A binder for this site on the HPr domain-containing protein from Cellvibrionales faced a mixed chemical problem. It had to cover a helix rich in exposed isoleucine and leucine while accommodating the hydroxyls, backbone groups and charges around it, which are costly to take out of water without a partner.

The target sequence was: MIKREVIIENKLGLHARAATKLARLASRYNSRAQVYKDDKSADVKSIISLLILEARCGTSLTFEFTGNDEEIVAMEVQRLVADKFGEDS

The starting binder, a nanobody, was: DVQLVESGGGLVQPGGSLRLSCAASGFTFSSYNLGWFRQAPGKEREFIGGISSSGGNIYYAVSVKGRFTISRDNSKNTLYLQMNSLRPEDTAVYYCAAERATASSGGGSPIYWGQGTLVTVSS

Structure prediction before any mutation:
Amino acid sequence: MIKREVIIENKLGLHARAATKLARLASRYNSRAQVYKDDKSADVKSIISLLILEARCGTSLTFEFTGNDEEIVAMEVQRLVADKFGEDS
Amino acid sequence: DVQLVESGGGLVQPGGSLRLSCAASGFTFSSYNLGWFRQAPGKEREFIGGISSSGGNIYYAVSVKGRFTISRDNSKNTLYLQMNSLRPEDTAVYYCAAERATASSGGGSPIYWGQGTLVTVSS
Repeated sequence: MIKREVIIENKLGLHARAATKLARLASRYNSRAQVYKDDKSADVKSIISLLILEARCGTSLTFEFTGNDEEIVAMEVQRLVADKFGEDS
Repeated sequence: DVQLVESGGGLVQPGGSLRLSCAASGFTFSSYNLGWFRQAPGKEREFIGGISSSGGNIYYAVSVKGRFTISRDNSKNTLYLQMNSLRPEDTAVYYCAAERATASSGGGSPIYWGQGTLVTVSS
């Protein structure tokens, strides 16, 4: 099990387009993926669960990955968030 | 055979109210997260709110918070959107969406979409 703490950096936050990219990336891997915002959680592979979190720019999220590819998916998710989900701002 | 069918759209004056329904079939309704989206002419589809499979987590977009209420009735396999204090900018096609709530050890679940119902807010 790997934990990764990230901060949402894109201006629009975890909106529909960003949530879709995150869920599709995580869905390429076998590991279970959970994300936490304070006391709320979501399955990272679920677009609607991610949207319900309401993670705005500046929000701190904790990801947990468990599986045989947990290190790879953790690295890829960390990169996607740092890249602002491919958004200019 | 997954189906989502929206109803309740129509023409309403500013300040009015409408209640949209989304009737679902072909899947275990209580195991799905549900959401409402809308798309105004010339704009991208917007997530306006959602409700978890348990019913315990409900989200509203800032544009509708305090005016719209989302609920689900698992005994009727129906998702609802109560829209109050409607404004001309709420004019859009409204879509319901469903996604399995279970944690996946493999690929993610698809999102199922309804065909949409038109809401027009005009005096």

Numbering ran sequentially along each chain, without an antibody scheme. All structures and outcomes were computed, with the predicted interface as the basis of comparison, and none was measured. Each candidate was built from and compared with the best design so far, called the reference.

The first candidate carried E99M in the binder's CDR3. E99 had hydrogen-bonded to target S46 and the backbone of I47 and I48, while resting against those residues. For E99M, the predicted binding verdict was strongly unfavorable. No reliable bound arrangement emerged, probably because methionine kept the length of glutamate but lacked the polar tip that anchored it at the start of the helix.

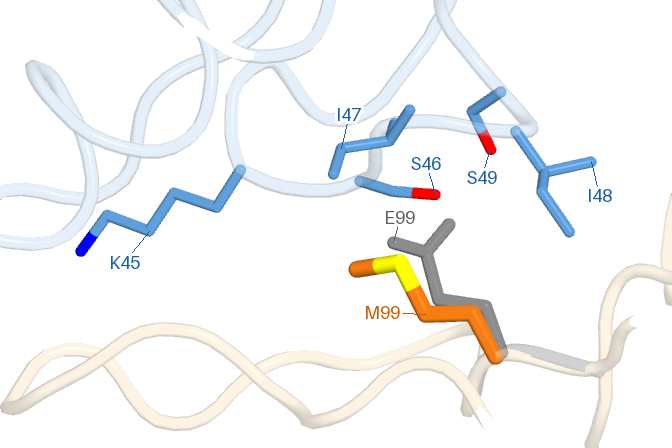
E99M is overlaid on the reference pose beside target K45 to S49, with the old side chain gray, the new one orange and target residues blue. Throughout, dashed lines are the polar contacts of just the one model drawn; some don't hold up in repeat predictions, and the text doesn't count them.

The replacement E99Q addressed the same glutamate and its bonds to target S46, I47 and I48. This variant gained predicted affinity and became the reference. Q99 preserved the hydrogen bonds, though it no longer packed against I47, while binder N33 reached target I52 and binder I111 reached target I48. An amide can both donate and accept hydrogen bonds, and it probably cost less to bury among isoleucines than a charged carboxylate.

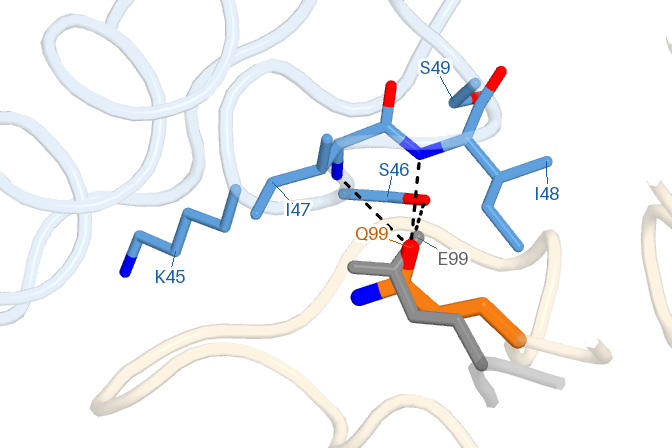
E99Q is shown with target K45, S46, I47, I48 and S49.

In CDR1, N33D altered the asparagine that now lay against target I52. After this replacement the binder was predicted to bind more tightly, and D33 was carried forward with Q99. The aspartate stayed against I52 and both touched and hydrogen-bonded to target S49. A carboxylate is a strong acceptor for a serine hydroxyl, which plausibly explained the gain from a side chain of nearly identical shape.

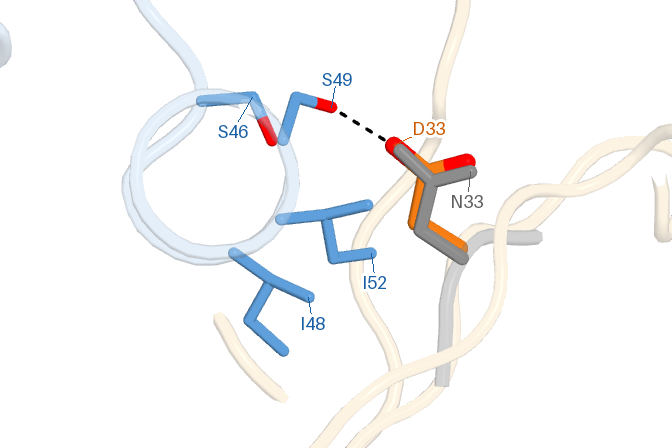
N33D is shown with target S46, I48, S49 and I52.

G108N added a side chain to a CDR3 glycine whose backbone hydrogen-bonded to target S27. The modelled interface bound worse. N108 only grazed S27, and binder G106 lost its backbone bond to target K45, although D33 gained contact with target I48. Glycine may have allowed a loop shape that asparagine could not easily adopt.

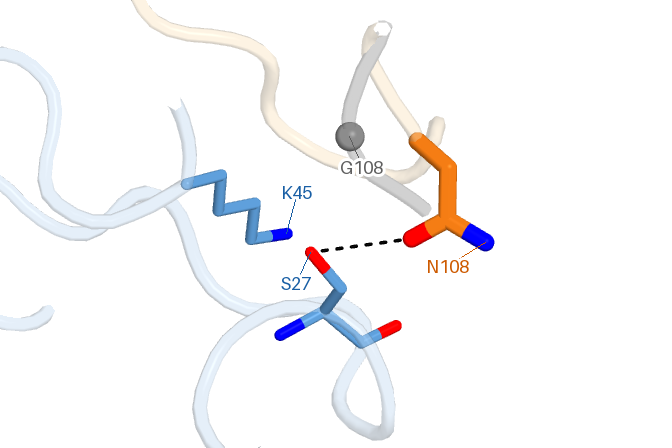
G108N is shown with target S27 and K45.

Next came I51P, at a CDR2 residue that scarcely met target I52. This candidate was predicted to bind far less strongly than the reference. Proline was equally marginal to I52, but binder D33 lost its bond to target S49 and its packing with I52, and binder N57 left target K40. New contacts from binder D33 and F37 to target I48, and from Q99 to the target K45 backbone, did not compensate. Proline lacks a backbone amide hydrogen and probably distorted the strand supporting this face.

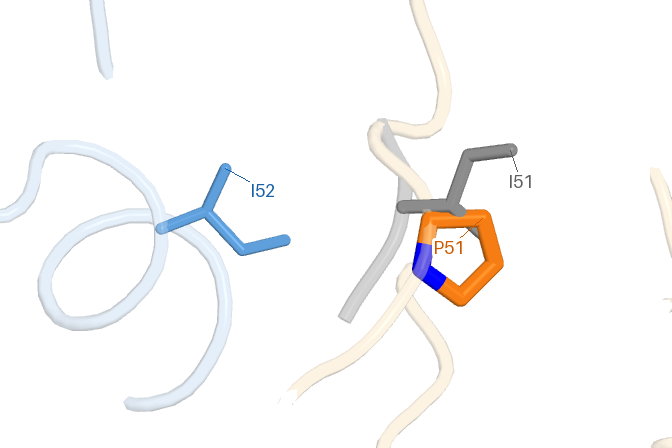
I51P is shown with target I52.

A103I enlarged a CDR3 alanine that touched target D43 and bonded through its backbone to target R32. Here the computed verdict was neutral, so alanine stayed. I103 lay against target D43, K45 and S46, and its backbone bond moved to D43. Binder R100 added a backbone bond to S46, and D33 met target I48. The extra contacts brought no evident benefit, perhaps because rearranging the loop offset them.

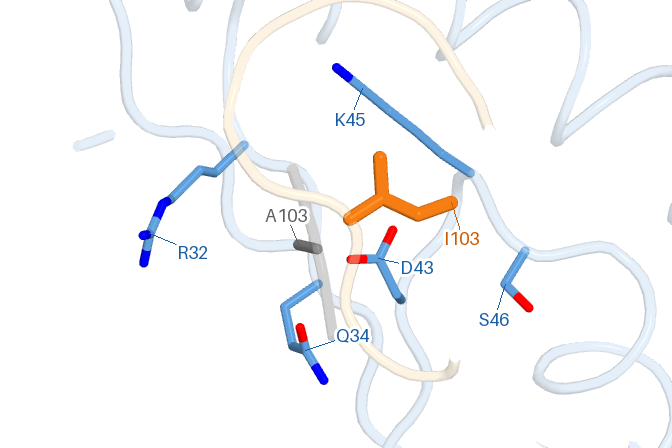
A103I is shown with target R32, Q34, D43, K45 and S46.

At the base of CDR3, A97W replaced an alanine in only glancing contact with target I48. The variant suffered a large loss of predicted affinity and could not be placed on the target with confidence. A side chain here usually has little room, so the indole probably crowded its neighbors.

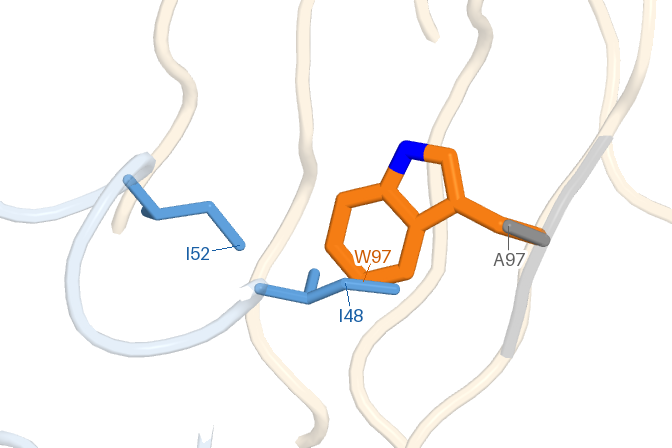
A97W is overlaid on the reference pose near target I48 and I52.

I111V shortened a CDR3 side chain that rested on target I47 and I48. Afterward the binder was expected to bind as before, and the reference stood. Valine only skimmed those isoleucines, while binder D33 picked up contact with I48. Either that offset the loss, or the missing methyl group had contributed little.

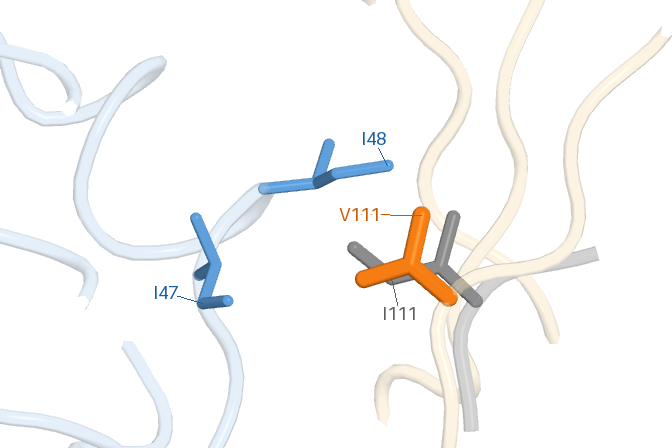
I111V is shown with target I47 and I48.

In CDR2, N57S changed an asparagine lying against target K40. The interface was predicted to bind no differently, and N57 was retained. Serine made only faint contact with target K40 and I52, suggesting that packing against the flexible lysine had been worth little.

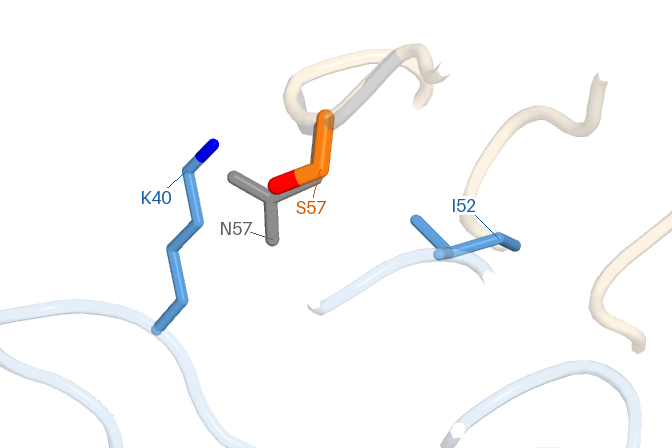
N57S is shown with target K40 and I52.

A97Y returned to the binder alanine at the fringe of target I48. This candidate was expected to bind much more weakly than the reference. As with tryptophan, no dependable complex was obtained. The shared result pointed to aromatic bulk as the problem, and suggested that sparse contact with the target need not mean free space.

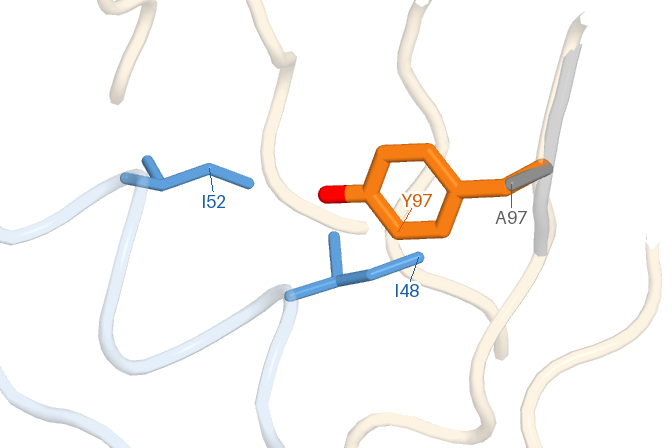
A97Y is overlaid on the reference pose near target I48 and I52.

L34I moved the branch point of a CDR1 side chain that hardly reached target I48 and I52. The predicted effect on binding was neutral, and leucine remained. Isoleucine was just as peripheral, consistent with a position that mainly served the nanobody's own core.

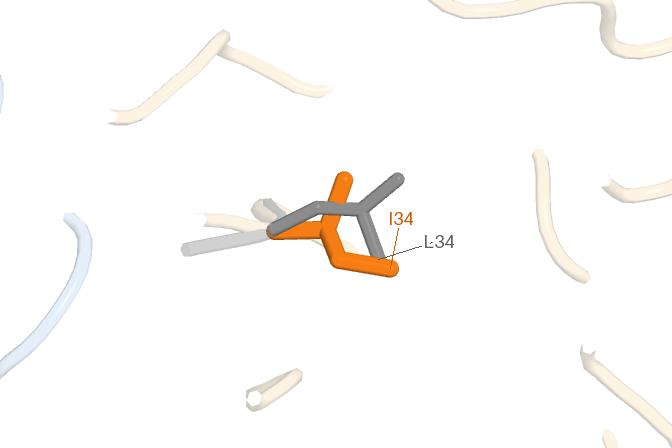
L34I is shown with no target residue close enough to draw.

G50V placed a branched side chain on a CDR2 glycine that just brushed target I52. The variant lost a great deal of modelled affinity, and its position on the target was uncertain. The absence of a side chain had probably let the target helix approach closely.

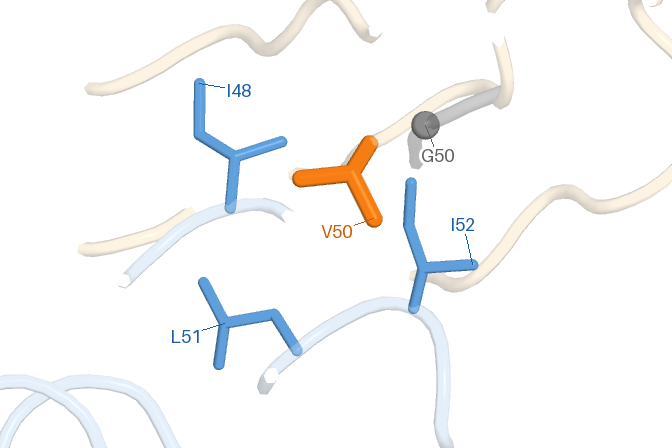
G50V is shown with target I48, L51 and I52.

G50L put a longer side chain, branched farther from the backbone, at the same glycine beside target I52. After G50L, the binder was predicted to bind far more loosely. Again there was no trustworthy bound arrangement, which suggested a lack of room for either shape.

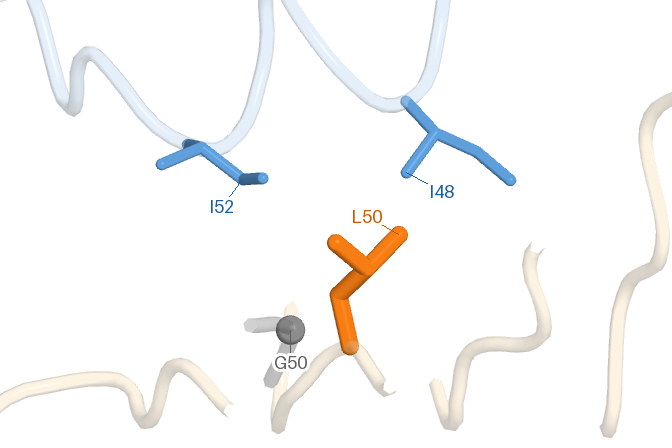
G50L is shown with target I48 and I52.

Y59M exchanged a CDR2 tyrosine that lay against target I52 and E54. The computed interface bound better, and M59 joined D33 and Q99 in the reference. Methionine touched the same residues, so the contacts alone did not explain the gain. Its flexible, nonpolar chain may have fitted I52 more comfortably than a rigid ring.

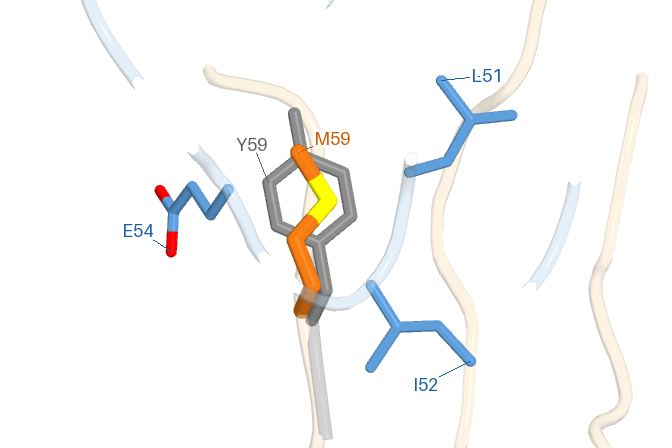
Y59M is shown with target L51, I52 and E54.

R100A removed a long, charged CDR3 side chain at a position only lightly touching target S46. The candidate was predicted to bind about as strongly as the reference and was not adopted. A100 remained marginal to S46. Binder A103 traded packing against target D43 for a backbone bond to it, G106 lost its backbone bond with target N30, and D33 gained contact with target I48. The arginine appeared dispensable at this interface.

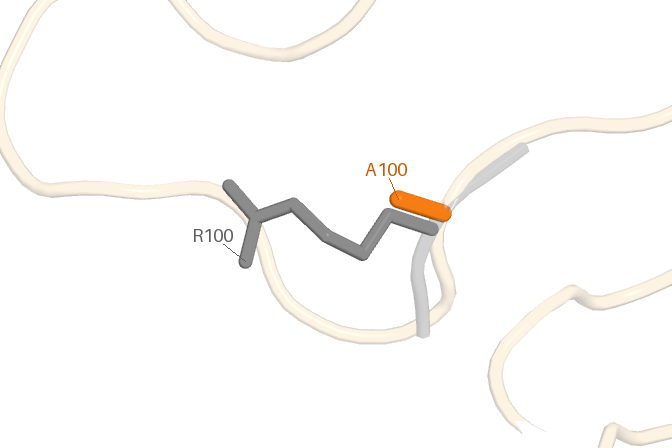
R100A is shown with no target residue near enough to draw.

L34V trimmed the CDR1 leucine at the outskirts of target I48 and I52. For L34V, the modelled verdict was neutral, leaving the reference unchanged. Valine likewise scarcely reached them, and binder I111 lost its packing with I48 at no apparent cost. Together with L34I, this suggested that several aliphatic shapes suited the position.

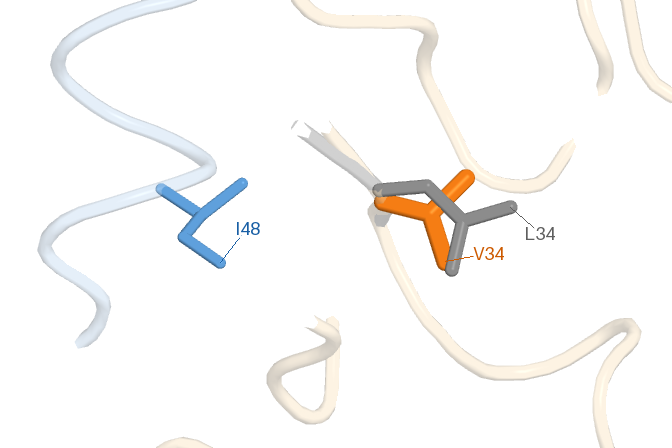
L34V is shown with target I48.

The best design overall combined E99Q, N33D and Y59M. It was predicted to bind far better than the start, with a confidently modelled interface.

Its sequence was: DVQLVESGGGLVQPGGSLRLSCAASGFTFSSYDLGWFRQAPGKEREFIGGISSSGGNIMYAVSVKGRFTISRDNSKNTLYLQMNSLRPEDTAVYYCAAQRATASSGGGSPIYWGQGTLVTVSS

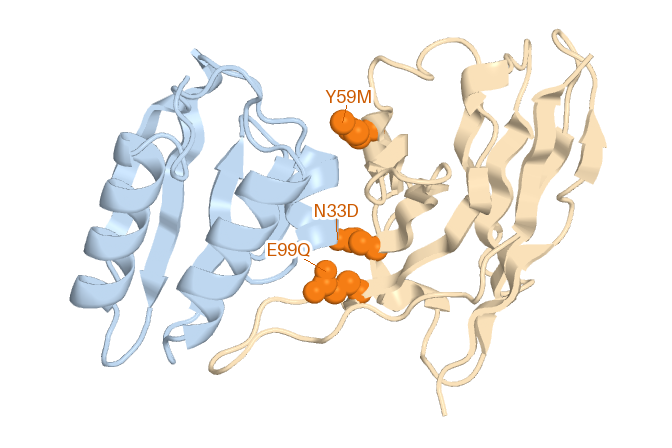
The final complex is shown with the target pale blue, the binder pale orange and the side chains that differ from the start as orange spheres.

The predictions favored a binder that gave the target helix polar partners within a nonpolar surround. At binder position 99 they preferred a neutral amide, bonded to target S46 and the backbone of I47 and I48. At 33 they preferred aspartate, facing target S49, and at 59 methionine, against target I52 and E54. Binder F47 covered target L51, though it was never varied, and I111 covered target I47 and I48, where valine served about as well. The CDR3 backbone at 103, 106 and 108 held the neighboring target residues S27, N30, R32 and K45. Binder K65 remained near the like charge of target R56, with untested consequences.

The replacements tried at binder positions 34, 57, 100 and 103 made little predicted difference, even when they added contacts. The predictions argued against a nonpolar side chain at 99, proline at 51 and asparagine in place of glycine at 108. They strongly favored keeping the binder small at G50 and A97, where added bulk appeared to keep the two surfaces from meeting.